Engineer: What surface of the target does this nanobody cover?

Analyst: A helix, the strand beside it and the adjoining loops of an HMA domain-containing protein from Actinomycetota. All structures and binding effects here are computed predictions, not measurements.

Engineer: The target sequence is MTTSIYTVIGMTCEHCVNSVSTEVGNLAGVKRVEVALDTGRVTVMSQGPLAAGQVAAAVEEAGYELATSGSGATR

The starting nanobody is QVQLQESGGGLVQAGGSLRLSCAASGIEGLPYDAAWYRQTPGKQRERIAIIRSSGRIDYVDSVKGRFTISRDDAKNTMYLQMNSLIPEDTAVYYCNLLVHDESRATLFWGRGTQVTVSS

Structure prediction before any mutation:
């Protein structure tokens, strides 16, 4: 079981949490997703490491942007 | 810690009925949205029914009129009554909860229960 922590930019309401949770939660191997609206933090528990970019793609599908170490994380 | 356990799956003839249960522990009286998903091999999980904390219920067209989602808040248990089953309903069925705690929400998946509909 692996725990990964991400920061999501642009979540400004409780409805945003539903979208991010659903898209990230539907990734293969994910068992639990916690989203904290006040910080933008997303904590993911999965059975194995998540592939690079899978979480970013899921967050973008939900309509938001991942703030990770990479060229795409800066706003 | 929230944990989910599905039960009620099995083998049933076409035209038959099954009732799936999803027992949740650790919710601590927090509001939650509850959903049933199903997955056939080689495809992504599809949400087929949801009951929101507000009480709003939605179904996908393929199960409307045949499946009913409900919950018993005293037992923290969600149900899916499946009637008029057809072979196309064969899948692994997953319980899914989104538990709300003020500014936080946590999504949980169950382990899944197999439903097989024979013709």
């Amino acid at each position: 079981m692996t725990t990964s922590i991400y920061t999501v930019i642009g979540m400004t309401c409780e409805h945003c949490v539903n979208s991010v949770s659903t898209e990230v939660g539907n990734l293969a191997g994910v068992k639990r997703v916690e989203v904290a609206l006040d910080t933008g933090r997303v904590t993911v528990m999965s059975q194995g490491p998540l592939a690079a970019g899978q979480v970013a793609a899921a967050v973008e599908e939900a309509g938001y942007e991942l703030a990770t170490s990479g060229s795409g994380a800066t706003r | 810690q929230v944990q989910l356990q599905e039960s009620g799956g099995g083998l049933v003839q076409a035209g038959g009925s099954l009732r799936l249960s999803c027992a949740a522990s650790g919710i601590e009286g927090l509001p939650y949205d509850a959903a049933w998903y199903r997955q056939t091999p080689g495809k992504q999980r599809e949400r087929i029914a949801i009951i929101r904390s507000s009480g709003r219920i939605d179904y996908v067209d393929s199960v409307k009129g045949r499946f009913t989602i409900s919950r018993d808040d005293a037992k923290n248990t969600m149900y899916l009554q499946m009637n008029s089953l057809i072979p196309e309903d064969t899948a692994v069925y997953y319980c899914n909860l989104l538990v709300h705690d003020e500014s936080r929400a946590t999504l949980f998946w169950g382990r899944g229960t197999q439903v097989t509909v024979s013709s």

With each chain numbered sequentially, how do they meet?

Analyst: Mainly through the binder's CDR3. Binder Ser103, Ala105, Leu107 and framework Trp109 pair backbone to backbone with target Leu37, Val35, Val33 and Lys31, respectively. Binder Leu98 rests against Asn18 on the target helix.

Engineer: The first round puts p.Ser53Arg + p.Phe108Val into the binder. Good idea or bad idea for binding?

Analyst: Good idea; predicted affinity rises sharply. In CDR2, Ser53 has no stable contact, whereas arginine forms a salt bridge with target Glu14. Val108 lies against target Arg32 as phenylalanine does, and the backbone of binder Val2 gains a hydrogen bond to that arginine. Either replacement could be responsible, and both enter the baseline, our best design so far.

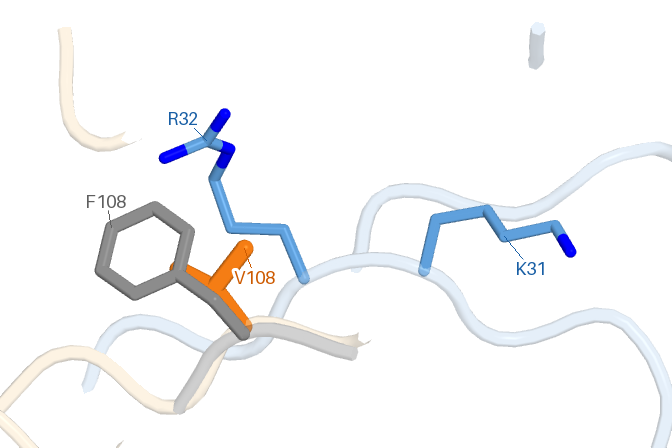
The binder's p.Phe108Val beside target Lys31 and Arg32, with the old side chain gray, the new one orange and target residues blue. These views use one predicted model apiece and draw its polar contacts as dashes; some don't hold up in repeat predictions, and the text doesn't count them.

Engineer: Is this binder improved by p.Ala105Met + p.Val108Ile?

Analyst: It appears not; predicted binding worsens greatly. Met105 keeps the backbone bond to target Val35 and reaches target Glu14 and Val17. Binder Leu107 also gains contact with target Val33. But Ile108 only grazes target Arg32, and binder Arg104 loses its hold on target Ala36. The extra bulk may shift the loop.

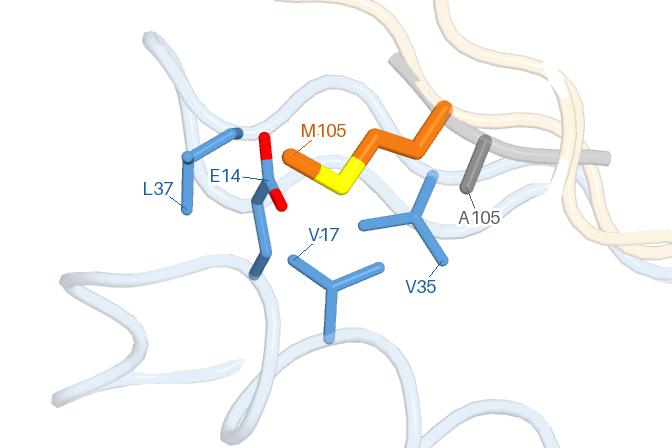
The binder's p.Ala105Met with target Glu14, Val17, Val35 and Leu37.

Engineer: Would skipping p.Thr106Tyr + p.Leu107Phe mean missing a better binder?

Analyst: No, predicted binding declines. Thr106 touches target Arg32 and Glu34, while tyrosine keeps only Glu34. Phe107 retains leucine's backbone bond and spreads from target Ser21 onto Thr22 and Gly25. Covering more helix evidently isn't enough, though either ring could be the problem.

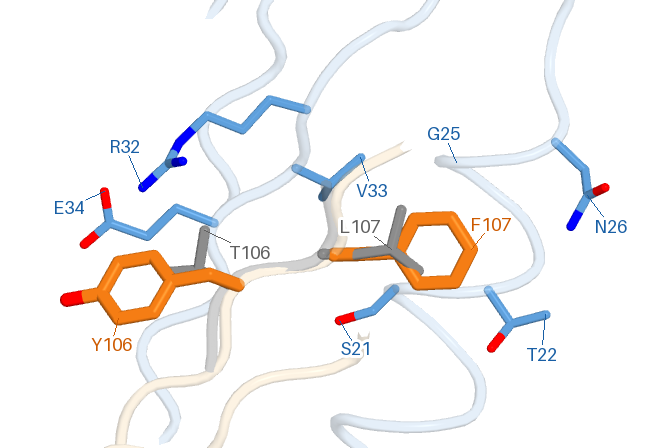
The binder's p.Thr106Tyr + p.Leu107Phe amid target Ser21, Thr22, Gly25, Arg32 and Glu34.

Engineer: Does p.Arg53Phe + p.Ala105Val confer improved recognition of the target?

Analyst: No, modelled recognition worsens. Uncharged Phe53 gives up the salt bridge to target Glu14 and finds no other partner. Val105 keeps its backbone bond and adds contact with target Val17. The cost may come from the lost charge, a branched side chain crowding the helix, or both.

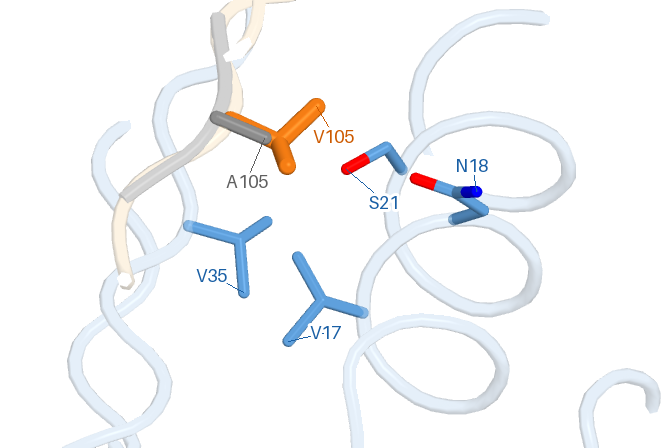
The binder's p.Ala105Val near target Val17, Asn18, Ser21 and Val35.

Engineer: What about p.Arg56Ser: good or bad for binding?

Analyst: Neither, really. Predicted binding holds steady. Neither side chain at this CDR2 position makes lasting contact with the target, which probably explains the indifference. The baseline keeps arginine.

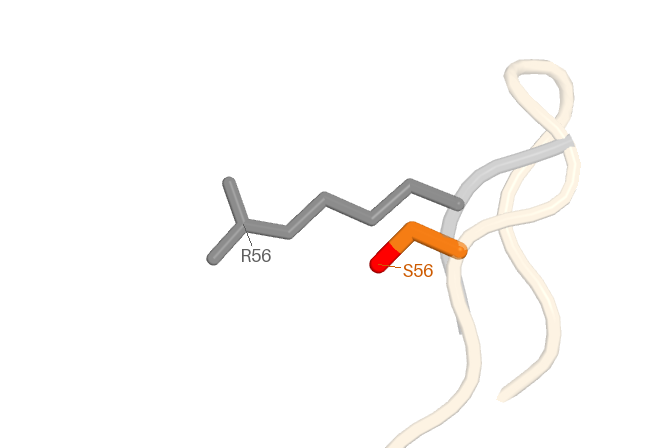
The binder's p.Arg56Ser, with no target residue close enough to draw.

Engineer: Does p.Leu98Ile + p.Val108Arg improve the binder?

Analyst: Apparently not; it is predicted to bind far worse. In the baseline, Leu98 meets target Asn18 and Val108 meets target Arg32. The variant has no reliable placement, so its contacts can't be read. Repulsion is plausible, since Arg108 brings positive charge toward target Lys31 and Arg32.

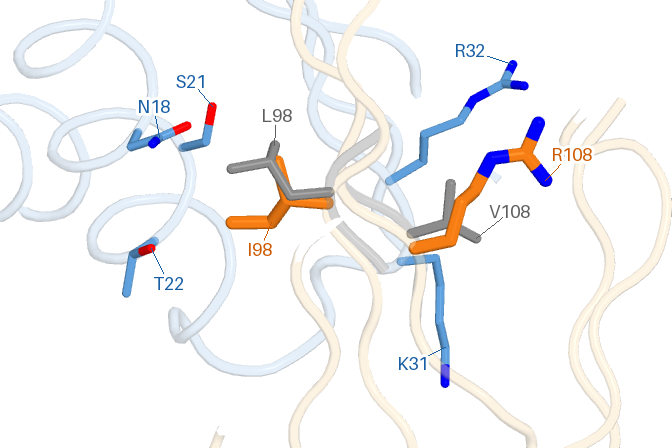
The binder's p.Leu98Ile + p.Val108Arg with target Asn18, Ser21, Thr22, Lys31 and Arg32.

Engineer: If I pass over p.Arg53Asn + p.Ser103Met, do I miss a better binder?

Analyst: No, it is expected to bind about the same. Asn53 loses the salt bridge to target Glu14. Met103 keeps serine's backbone bond to target Leu37 and adds side-chain contact with Leu37 and Asp38. A gain may offset a loss, or the bridge may matter only modestly. The baseline stays.

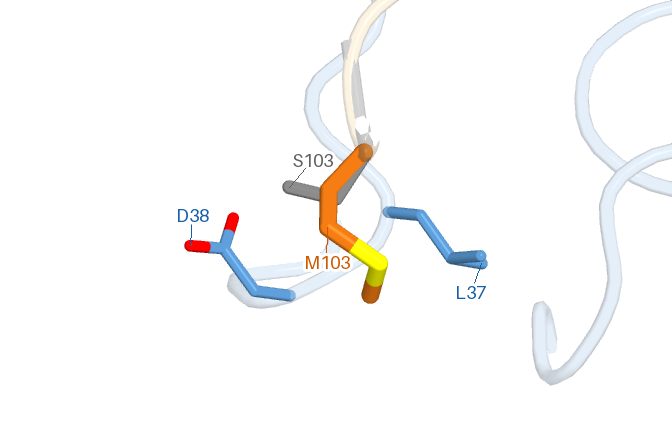
The binder's p.Ser103Met beside target Leu37 and Asp38.

Engineer: Is the target recognized better with p.Leu98Arg + p.Val108Gly?

Analyst: No, predicted recognition is much poorer, and the binding arrangement becomes uncertain. Arginine puts a long, charged side chain where leucine fits against target Asn18. Glycine removes the side chain resting on target Arg32 and may loosen the paired strand. Either could be costly.

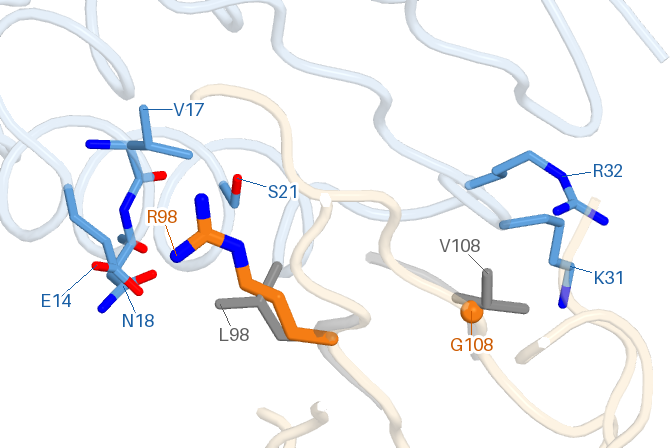
The binder's p.Leu98Arg + p.Val108Gly overlaid on the baseline's pose, with target Glu14, Asn18, Lys31 and Arg32.

Engineer: Is p.Asp33Asn + p.Val108Phe a good move or a bad one?

Analyst: A bad one; predicted binding drops steeply, leaving no trustworthy pose. Binder Asp33, in CDR1, has no stable target contact to lose. Restoring phenylalanine beside target Arg32 may undo part of the first round's gain. Yet the starting design accommodates that ring, so an indirect effect of Asn33 is also possible.

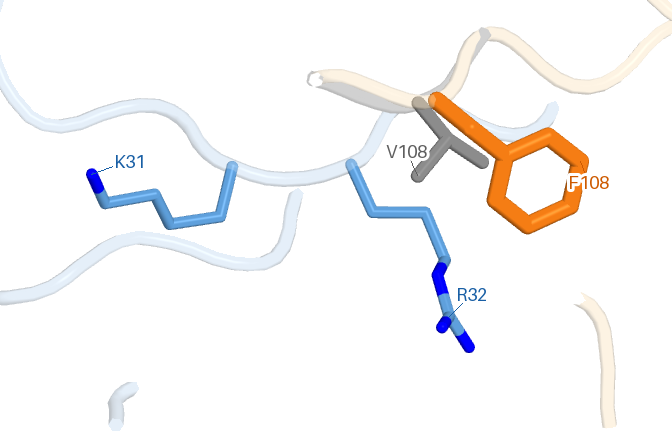
The binder's p.Val108Phe next to target Lys31 and Arg32.

Engineer: Is the binder any better for p.Leu30Ile?

Analyst: It seems not; computed binding weakens. Neither side chain at this CDR1 position holds a contact with the target, and binder Gln1 actually gains one with target Arg32. The contacts don't explain this decline.

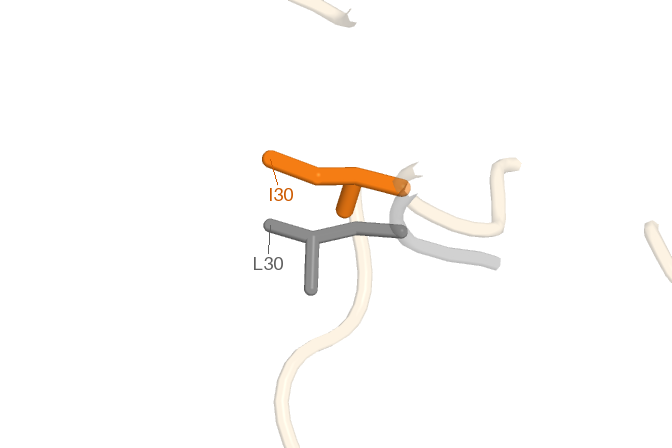
The binder's p.Leu30Ile, with no target residue within drawing range.

Engineer: Would leaving out p.His100Asn cost us a better binder?

Analyst: Yes, keep it; it is predicted to bind better. In CDR3, His100 hydrogen-bonds to target Glu14, while asparagine bonds to target Asn18 instead. Binder Ala105 now settles against target Val17, although binder Thr106 eases off target Arg32. The compact amide, able to donate and accept hydrogen bonds, seems to suit this polar patch of helix. This single replacement joins the baseline.

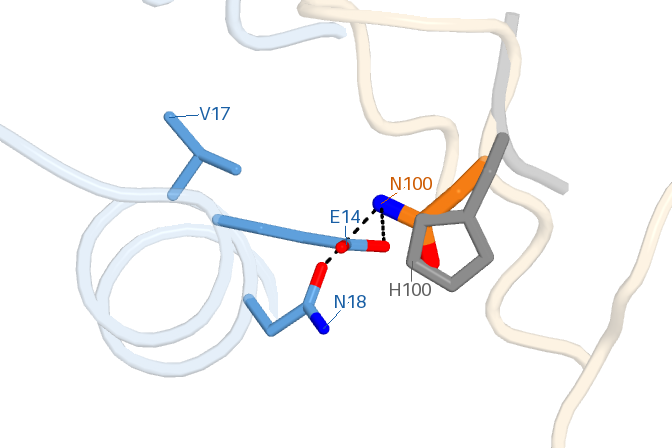
The binder's p.His100Asn facing target Glu14, Val17 and Asn18.

Engineer: Does p.Arg53Ser + p.Asn100Thr improve recognition?

Analyst: No, predicted recognition falls. Arg53 only brushes target Asn18 in this baseline's model, and serine has no lasting contact. Thr100 loses asparagine's hydrogen bond to target Asn18, perhaps because its hydroxyl has less reach. That is a plausible cause, though the replacements aren't separated.

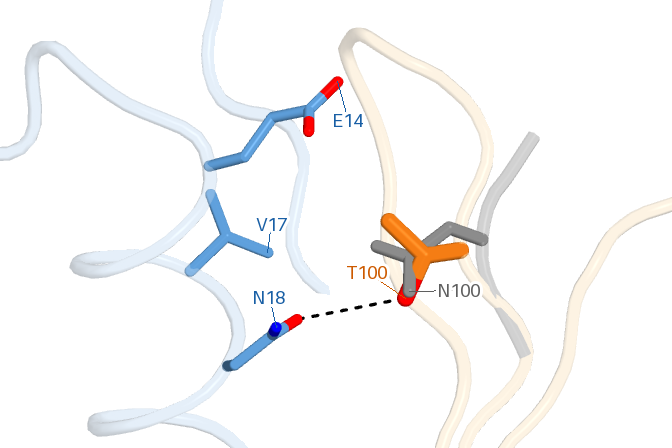
The binder's p.Asn100Thr near target Glu14, Val17 and Asn18.

Engineer: Good or bad for binding: p.Arg104Asp + p.Thr106Arg?

Analyst: Bad; predicted affinity falls heavily, with no dependable pose. Both original side chains only skim the target strand. Aspartate could bring negative charge near target Glu34, and arginine positive charge near target Arg32. Light contact apparently doesn't mean that anything will fit.

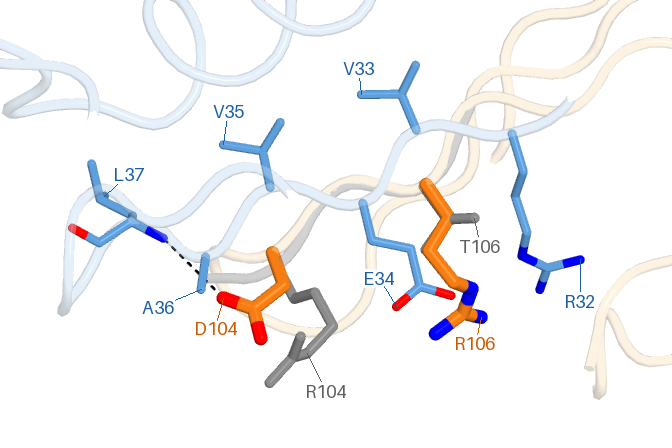
The binder's p.Arg104Asp + p.Thr106Arg along the target from Arg32 to Leu37.

Engineer: Is the design improved by p.Ser103Gly + p.Arg104Asn?

Analyst: It appears so; predicted binding strengthens. Gly103 gives up serine's backbone bond and close contact with target Leu37. But Asn104 now hydrogen-bonds to the Leu37 backbone and sits against target Ala36, which arginine only grazes. Glycine's flexibility may let the loop turn to place the amide. Both go into the baseline, sharing the credit.

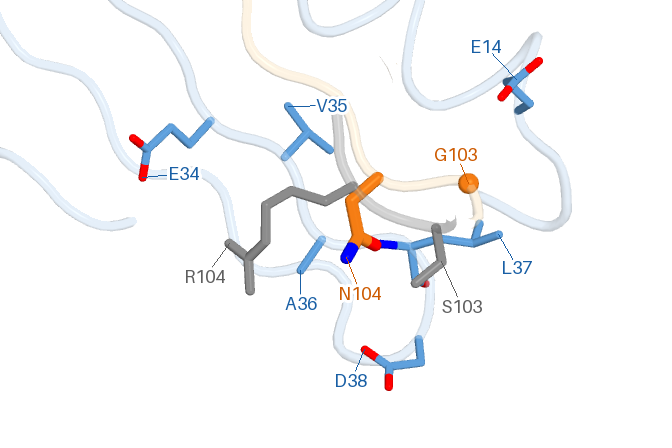
The binder's p.Ser103Gly + p.Arg104Asn with target Glu14, Ala36, Leu37 and Asp38.

Engineer: Would dropping p.Arg53Lys from the panel mean missing a better binder?

Analyst: No, predicted binding is about the same. Arginine forms the salt bridge with target Glu14 in this baseline, and lysine does too. Either long, positive side chain seems to serve, and Arg53 stays.

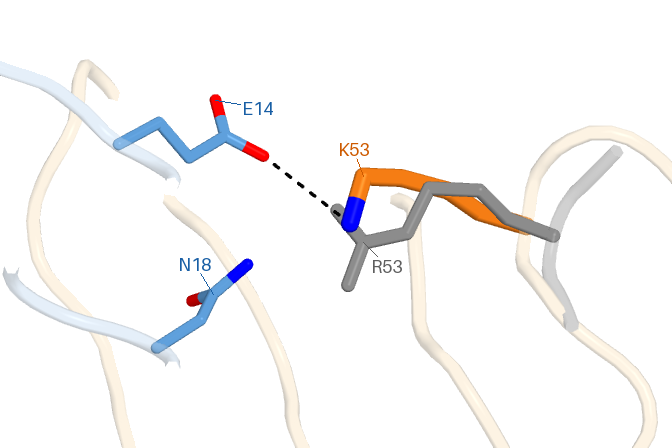
The binder's p.Arg53Lys near target Glu14 and Asn18.

Engineer: Does p.Gly103Ser + p.Ala105Met give better recognition?

Analyst: No, modelled recognition is far worse, and the placement is unreliable. Ala105 already fits against target Val17 while bonding to the target's Val35 backbone, so methionine may overfill that space. It also features in an earlier steep decline. Still, serine could be restricting the turn that glycine allows.

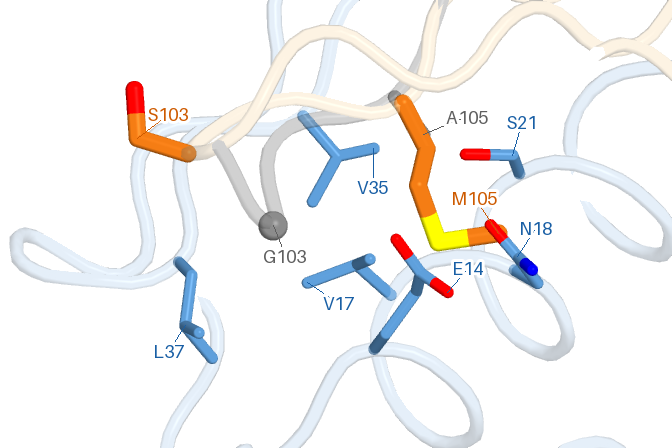
The binder's p.Gly103Ser + p.Ala105Met overlaid on the baseline's pose, with target Glu14, Val17, Val35 and Leu37.

Engineer: And p.Thr106Ala + p.Leu107Pro, good idea or bad?

Analyst: Bad idea; predicted binding drops sharply, and no convincing pose emerges. Alanine trims the side chain lying on target Arg32. Leu107 touches target Ser21 and pairs with the target's Val33 backbone. Proline lacks a backbone amide hydrogen and fits strands poorly, making it the likelier cause.

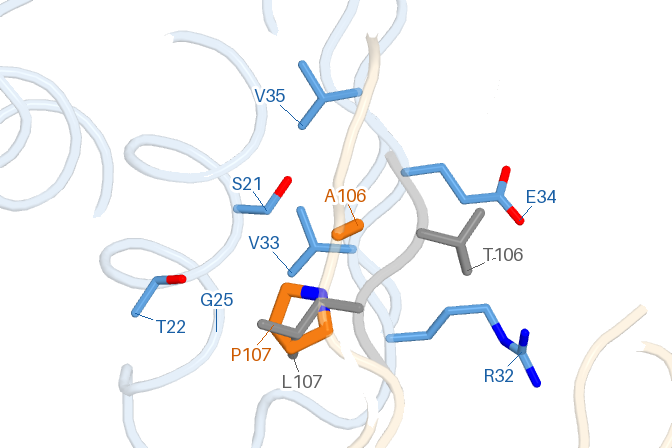
The binder's p.Thr106Ala + p.Leu107Pro overlaid on the baseline's pose, with target Ser21, Arg32 and Val33.

Engineer: Is this binder improved by p.Leu98Ile + p.Val108Ile?

Analyst: It appears not; predicted binding hardly changes, and the baseline stands. Ile98 meets target Asn18 as leucine does, while Ile108 touches target Arg32 more lightly than valine. Although the baseline has since changed, this tolerance points toward Met105 and Arg108 as the trouble in the earlier rounds containing these isoleucines.

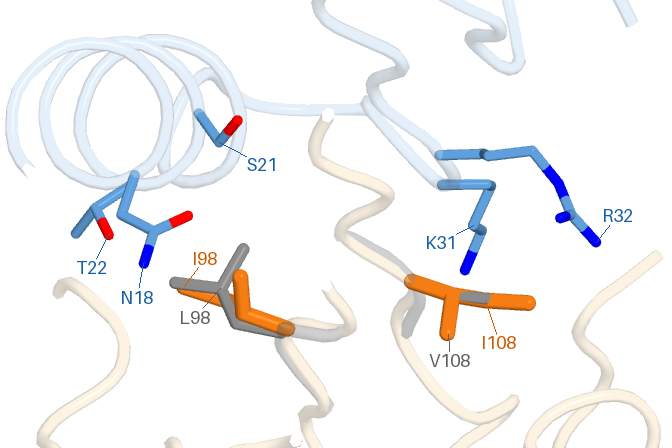
The binder's p.Leu98Ile + p.Val108Ile with target Asn18, Ser21, Thr22, Lys31 and Arg32.

Engineer: Which design is best overall?

Analyst: The one carrying p.Ser53Arg + p.His100Asn + p.Ser103Gly + p.Arg104Asn + p.Phe108Val. It is predicted to bind far better than the start, with a confidently modelled interface.

Its sequence is QVQLQESGGGLVQAGGSLRLSCAASGIEGLPYDAAWYRQTPGKQRERIAIIRRSGRIDYVDSVKGRFTISRDDAKNTMYLQMNSLIPEDTAVYYCNLLVNDEGNATLVWGRGTQVTVSS

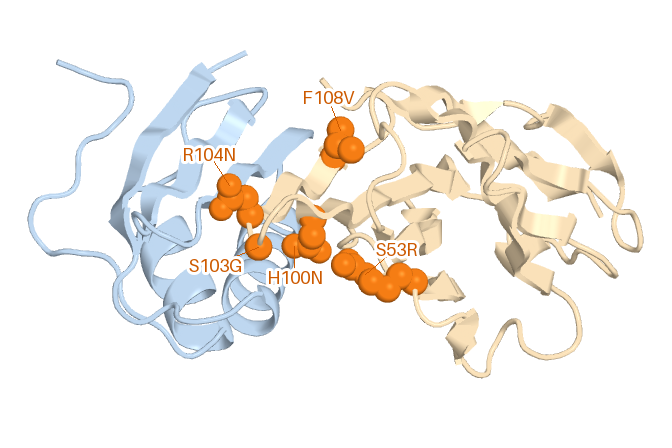
The whole final complex, with the target pale blue, the binder pale orange and side chains that differ from the start as orange spheres.

Engineer: So what does this target want from a binder?

Analyst: The predictions favor backbone pairing along its exposed strand, with binder Ala105, Leu107 and Trp109 facing target Val35, Val33 and Lys31. Trp109 also holds target Gly25. Side chains here do best when modest: alanine at 105 against target Val17, leucine at 107, and threonine at 106 with valine or isoleucine at 108 beside target Arg32.

Along the helix, they favor leucine or isoleucine at binder 98 and asparagine at 100 for target Asn18. Arginine or lysine at 53 pairs with target Glu14, though that bridge isn't shown to be essential. At the loop's tip, binder Gly103 with Asn104 suits target Ala36 and Leu37.

They argue against bulk at binder 105, aromatic rings at 106 and 107 together, proline in the paired strand, and glycine at 108. They also disfavor arginine at 98, 106 or 108, and aspartate at 104. Those warnings all come from paired replacements, so individual blame remains an inference. Binder Leu30 is worth keeping too, even without a target contact.